Researcher: The target is a tail assembly chaperone: MGCARQVSPTPIPARNPKPTSPKGTIMSSEDTKDVLHPVDPRKAREQAADHLGFMAGVPFDLGDGEMWELPNPAFLDTEQRKRYRDYQRDMKALDKETVDHPFIDGKTIEQNVYPYLKDGKDYDPDEQLCIALMGEDIYAKFLAAGGVPGQIDTHWKVMQRQLEERTKIDSKSN

The starting minibinder is: SLFVSQLHEEYKITVNQANPADVDKAQKHKIDSDFDHLEEALDKGEPVNEKKMNQFLSDVQKLIEELKRLRQ

Folding the sequences together gives this model.
Amino acid sequence: MGCARQVSPTPIPARNPKPTSPKGTIMSSEDTKDVLHPVDPRKAREQAADHLGFMAGVPFDLGDGEMWELPNPAFLDTEQRKRYRDYQRDMKALDKETVDHPFIDGKTIEQNVYPYLKDGKDYDPDEQLCIALMGEDIYAKFLAAGGVPGQIDTHWKVMQRQLEERTKIDSKSN
Amino acid sequence: SLFVSQLHEEYKITVNQANPADVDKAQKHKIDSDFDHLEEALDKGEPVNEKKMNQFLSDVQKLIEELKRLRQ
């Protein structure tokens, strides 16, 4: 992973001061929220354990006391989700070729043509994923701090795999 | 399998730590794609040609060693 690099995830100071995901509580007592009663304590603990295993964001140090957190794919904010959907559309629109599967005799696969081009111009998926999640301003700071775009893709794919695995478990459980 | 996943992780770490000038981008993209297809095939239990798989894994191991050497 790139965790040994200077822009590697730092030990998590941001987790402490920011309520990220409510810990299985509708704790927003201020909202007079409709606390959905009754919550079986055992069921509440099972739900919390399910969330604790994969929901942590990954913090990145941008230098000068500034931090950025790589969000869990399930919790993108509105601007991130809009940019990420554009990124996914751009990736789907890349030129494709049909080639033999590298490891299965007699099977073919569809893969993106390299070099990747969007509208005839170089397209770097690692860079574009970073811009989608960070925005251009934060991405520039990430690079200036010594960030490597591939680090983001590596962490992002781990989070996507974890989310996919949790979805399978939830379907099987119910 | 576990070995394939561990090698993929070591490859990713090595590439992320390497000098960008030492990383052939076309080769990197092909290796990333090949890992994805290998892992998917193994996860689905599809009939992987073991000679092709072993050659690929051996080639990746050699590349990891070369990238580490160049980083020194």

Modeller: Every structure and outcome here is computed by prediction, not measured in an assay.

Researcher: After Lys25→Leu and Asn49→Gly, how well does this binder bind?

Modeller: Probably about as well as before, so the starting design remains the reference, our best so far. Position 25, in helix 2, only grazes the target either way. In the binder's loop, Gly49 loses the hydrogen bond to target Asp105 but keeps the backbone bond to target Phe103, which needs no side chain.

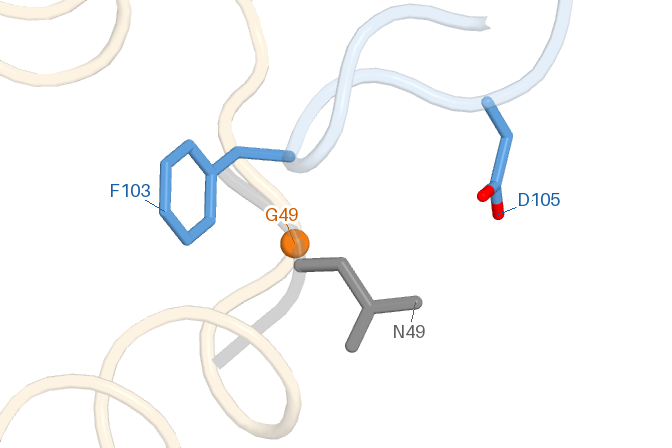
Asn49→Gly near target Phe103 and Asp105, with the old side chain gray, the new orange and target residues blue. Dashes in these pictures mark polar contacts in a single prediction; the text goes by what most predictions agree on, which may be fewer bonds.

Researcher: How would Ala26→Arg and Lys28→Arg change engagement with the target?

Modeller: They are predicted to strengthen it, and this becomes the reference. Both lie in helix 2. Arg26 rests against target Tyr114, as alanine did. Arg28 keeps the salt bridge to target Asp126 and adds one to Asp153, despite nearby Lys157. Arginine's broad charged tip plausibly suits this acidic pair, though the mutations come together and the pose shifts.

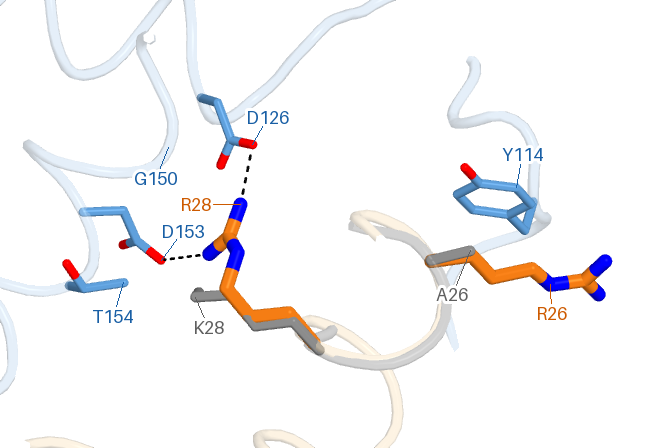
Lys28→Arg and Ala26→Arg near target Tyr114, Asp126 and Asp153, with the old binder laid onto the new pose.

Researcher: Are Asp32→Asn and Asp34→Phe bad news for binding?

Modeller: Yes, the prediction is far worse. In helix 2, Asp32 pairs with target Lys157, although close to acidic Asp153; neutral Asn32 holds no steady contact. Phe34 lies against target Pro102 and Phe103, as aspartate did. The lost salt bridge may matter, but the binder also moves, losing contacts at its Pro20 and Lys25.

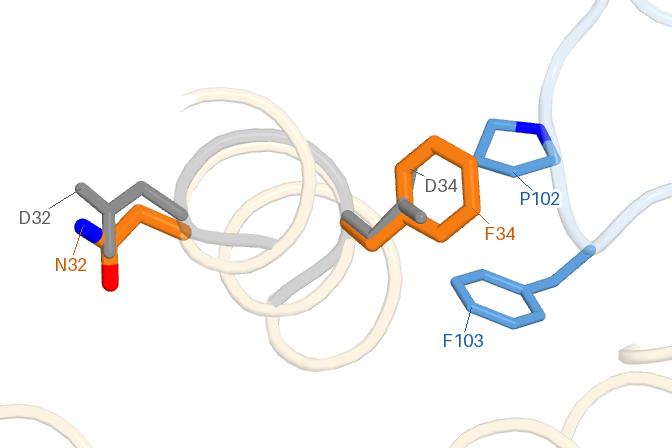
Asp34→Phe and Asp32→Asn with target Pro102 and Phe103, the old binder laid onto the new pose.

Researcher: How well does it bind after Lys52→His and Met53→Asp?

Modeller: Probably far less well; the prediction cannot place the binder reliably. In the reference's helix 3, Lys52 pairs with target Asp105 and Met53 brushes Phe103. Aspartate may suit that oily neighborhood and the helix poorly, but there are no dependable new contacts to judge from.

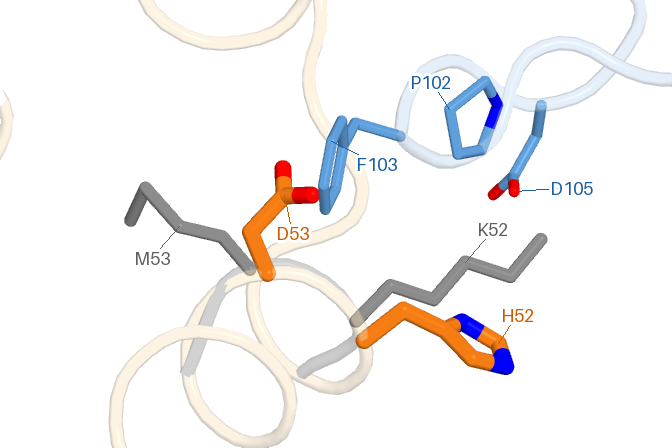
Lys52→His and Met53→Asp near target Pro102, Phe103 and Asp105, with the variant laid onto the earlier design's pose.

Researcher: What would Ala41→Leu and Lys52→Gln do to engagement?

Modeller: They leave predicted engagement about unchanged. Leu41, in helix 2, meets target Ile104 as alanine did. Gln52 gives up the bridge to target Asp105, and the binder's Glu46 loses its bridge to Lys107, so neither pairing seems essential.

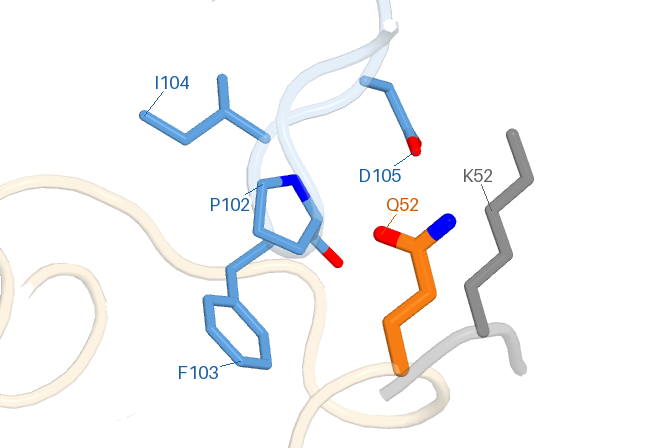
Lys52→Gln beside target Pro102, Phe103, Ile104 and Asp105.

Researcher: Do Asp34→Glu and Met53→Arg hurt binding?

Modeller: Yes, the prediction is worse. Glu34 still lies against target Pro102 and Phe103, and Arg53 still only skims Phe103. The pose shifts, parting binder Pro20 from target Gln151 and loosening binder His29 against Tyr116. The mutated residues' own contacts don't explain why.

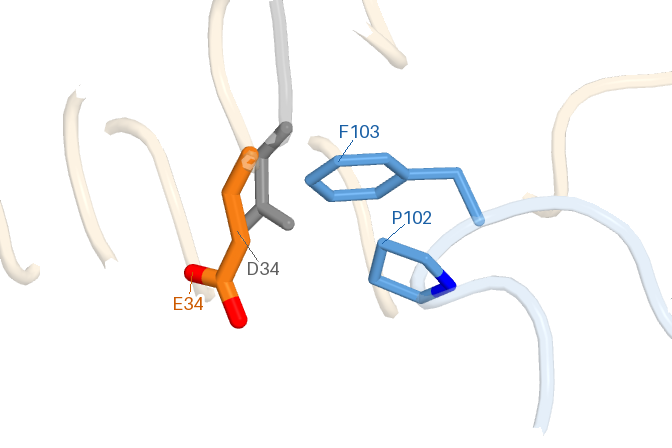
Asp34→Glu beside target Pro102 and Phe103.

Researcher: With Glu9→Ala and Pro47→Arg, how well does it bind?

Modeller: Probably less well. Ala9, in helix 1, loses glutamate's faint contact with target Arg161 and Gln162. Loop position 47 remains at the fringe of target Phe103 and Ile104. Removing proline may loosen that loop; the binder moves, and its Pro20 and Lys25 lose contacts.

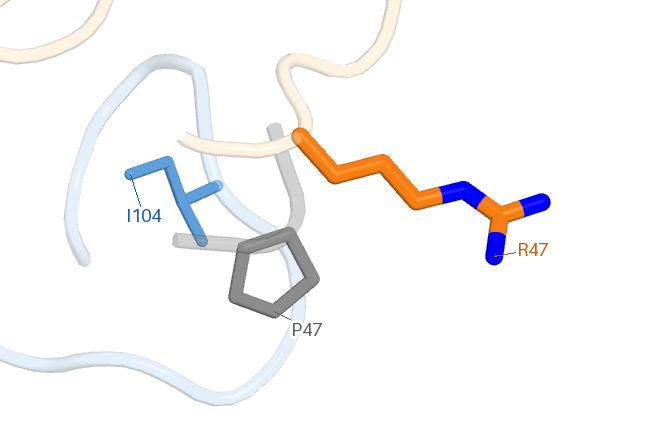
Pro47→Arg near target Ile104.

Researcher: How would Ile13→Leu, Ala18→Thr and Arg26→Val affect engagement?

Modeller: They are expected to weaken it. Leu13, in helix 1, sits more fully against target Val158, loop position 18 has no steady contact either way, and Val26 keeps touching target Tyr114. The pose shifts, but these contacts don't account for the decline.

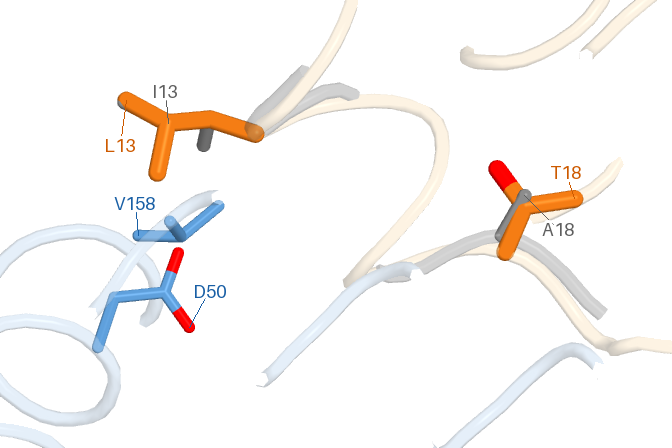
Ile13→Leu and Ala18→Thr with target Val158, the old binder laid onto the new pose.

Researcher: Are Lys12→Leu, Asn16→Ala and Asp34→Glu bad news?

Modeller: No, they are predicted to be good news, and this is the new reference. In helix 1, Leu12 removes a positive charge near target Arg161 and leans on Lys157. Ala16 gives up side-chain hydrogen bonds to target Thr154 and His155, but nestles against His155 and bonds to it through the backbone. Binder Glu9 and Ile13 now settle against target Arg161 and Val158.

Glu34 keeps the same partners and also appears in an earlier losing variant, so I suspect less repulsion and a closer fit along helix 1, though no mutation is isolated.

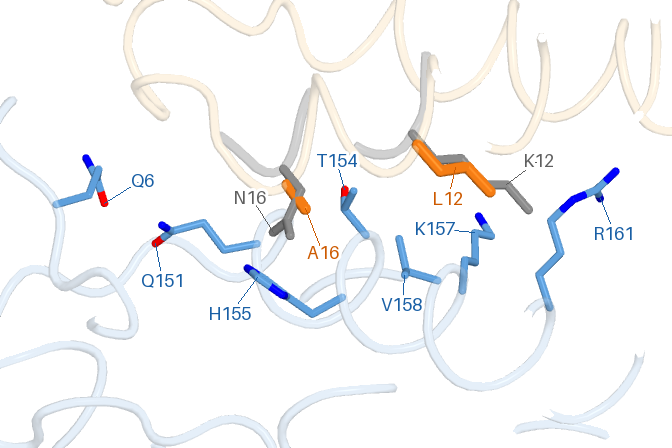
Asn16→Ala and Lys12→Leu near target Thr154, His155, Lys157 and Arg161.

Researcher: After Ser5→Tyr and Glu46→Tyr, how well does it bind?

Modeller: Probably about as well. Tyr5, in helix 1, loses serine's side-chain hydrogen bond to target Arg161 but retains the backbone one. Tyr46, in the loop, stays against target Ile104 without the bridge to Lys107, which again looks dispensable.

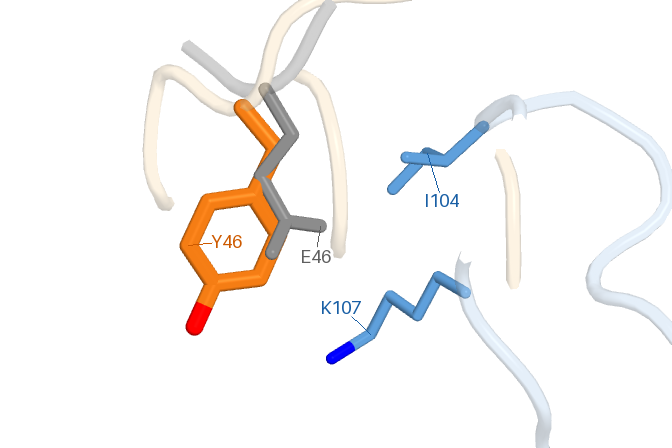
Glu46→Tyr beside target Ile104 and Lys107.

Researcher: How would Leu12→Thr and Asn19→Leu change engagement?

Modeller: Hardly at all, by prediction. Thr12 keeps contact with target Lys157 and adds Val158, while loop position 19 has no steady partner either way. Being uncharged may matter more at position 12 than being leucine.

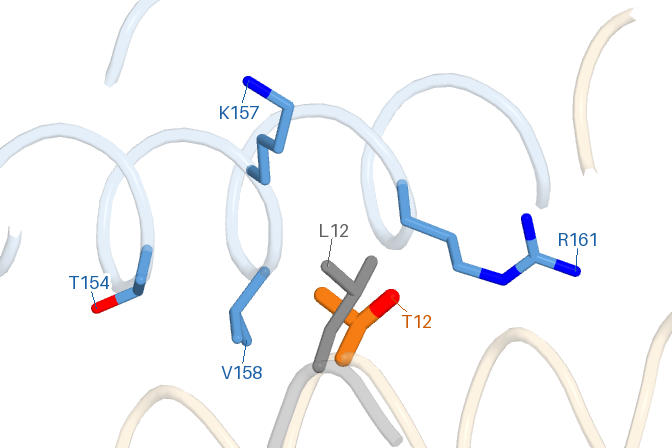
Leu12→Thr near target Thr154, Lys157, Val158 and Arg161.

Researcher: Is Ser5→Tyr with Lys52→Arg bad for binding?

Modeller: It is predicted to be neither good nor bad. Tyr5 again keeps only the backbone bond to target Arg161, and Arg52 preserves lysine's salt bridge to target Asp105, although the pose shifts.

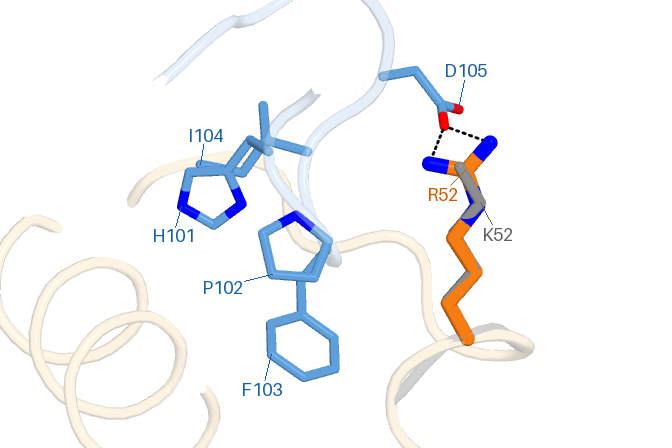
Lys52→Arg near target Phe103 and Asp105, with the old binder laid onto the new pose.

Researcher: How well does it bind with His29→Tyr, Leu38→Glu and Phe56→Tyr?

Modeller: Probably less well. Tyr29, in helix 2, spreads across target Tyr114, Tyr116, Pro125 and Asp126, keeping the hydrogen bond to Asp126 but losing that to Tyr116. Glu38 in helix 2 and Tyr56 in helix 3 still touch target Phe103, but bring a charge and a hydroxyl to its nonpolar ring. That mismatch could outweigh the added contacts, though any of the three may be responsible.

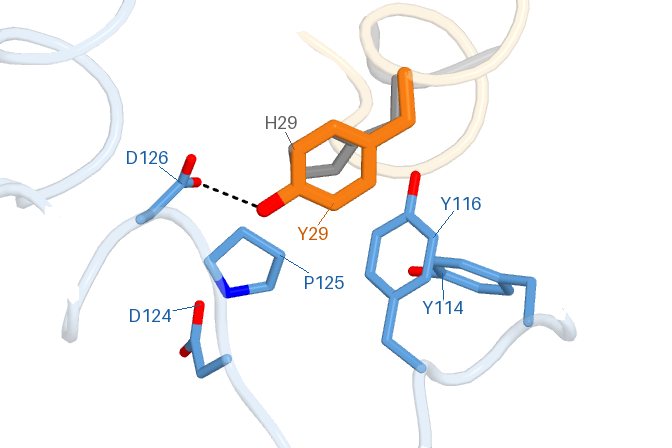
His29→Tyr among target Tyr114, Tyr116, Pro125 and Asp126.

Researcher: What would Glu34→Trp and Glu39→Tyr do to engagement?

Modeller: Predicted engagement stays about level, with a shifted pose. Trp34 keeps target Pro102 and Phe103 as partners, while Tyr39, in helix 2, loses the salt bridge to target Arg161. Since a large ring fits at 34 here, Asp32→Asn becomes the likelier suspect in the earlier large drop.

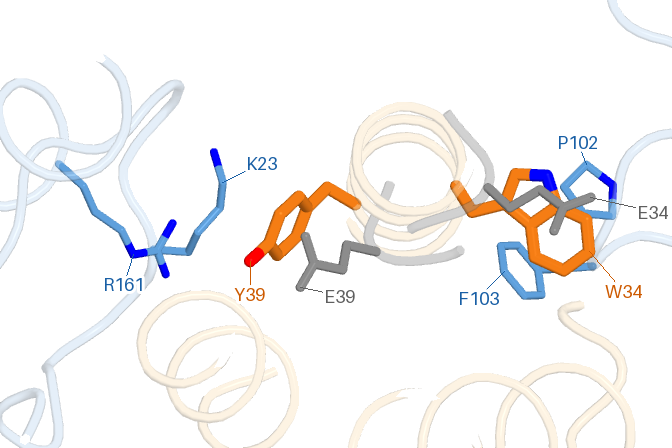
Glu34→Trp and Glu39→Tyr near target Pro102, Phe103 and Arg161.

Researcher: Are His37→Val, Asn49→Ser and Lys52→Ser bad news?

Modeller: No, expected binding is much the same. Val37, in helix 2, keeps target Ile109 and adds His101, Pro102 and Phe103. Both serines let go of target Asp105, but Ser49 retains the backbone bond to Phe103 and Ser52 rests against that residue. Added packing may offset the lost polar contacts.

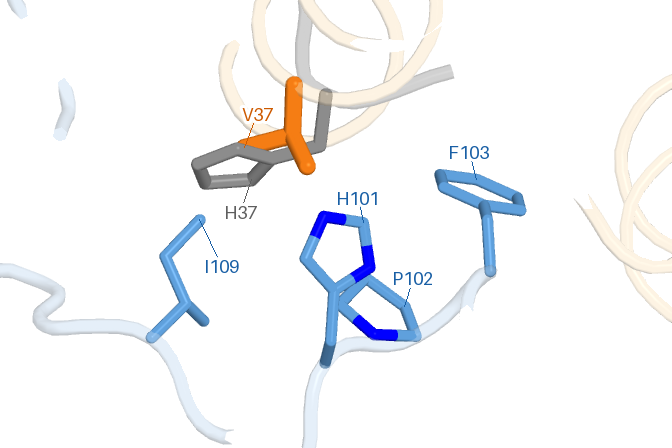
His37→Val among target His101, Pro102, Phe103 and Ile109.

Researcher: After Arg28→Asn and Lys52→Phe, how well does it bind?

Modeller: Probably less well. Asn28 loses the bridges to target Asp126 and Asp153, and binder His29 and Ala16 lose hydrogen bonds to Asp126 and His155. Phe52 only grazes the target loop around Asp105. Other variants shed that residue's salt bridge at little predicted cost, so losing Arg28 is the likelier cause.

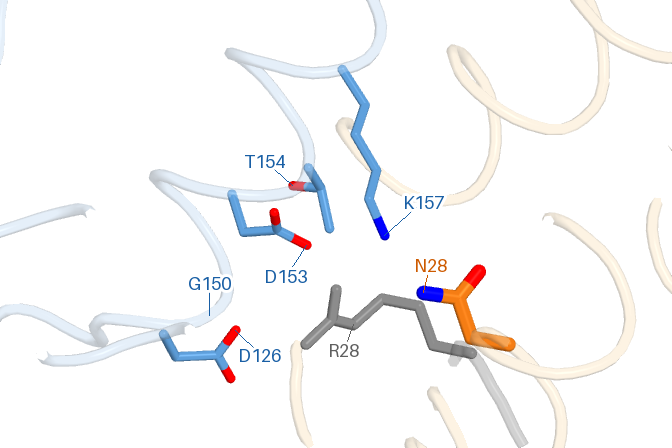
Arg28→Asn near target Asp126, Asp153 and Lys157.

Researcher: Which design is best overall?

Modeller: The one carrying Lys12→Leu, Asn16→Ala, Ala26→Arg, Lys28→Arg and Asp34→Glu. It is predicted to bind far better than the start, with a confidently modelled interface: SLFVSQLHEEYLITVAQANPADVDKRQRHKIDSEFDHLEEALDKGEPVNEKKMNQFLSDVQKLIEELKRLRQ

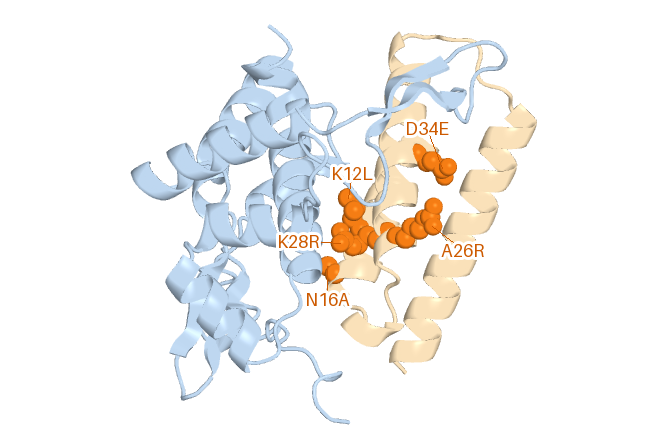
The final complex, target pale blue and binder pale orange, with side chains that differ from the start as orange spheres.

Researcher: What does this target want from a binder?

Modeller: In helix 2, the predictions favor arginine at 28 between target Asp126 and Asp153, an acid at 32 facing Lys157, and histidine at 29 bonding to Tyr116 and Asp126. Along helix 1, they favor an uncharged residue at 12, a small one at 16 against target His155, and Glu9 beside Arg161.

Around target Phe103, they favor nonpolar side chains at 38 and 56, with the backbone bond from 49. Positions 34, 37 and 46 accept varied side chains, and pairing with target Asp105 or Lys107 seems optional.

Since every mutation comes with others, the warnings are inferences: avoid neutralizing 28 or 32, a positive charge at 12, charges at 38 or 53 beside target Phe103, and replacing the loop's Pro47.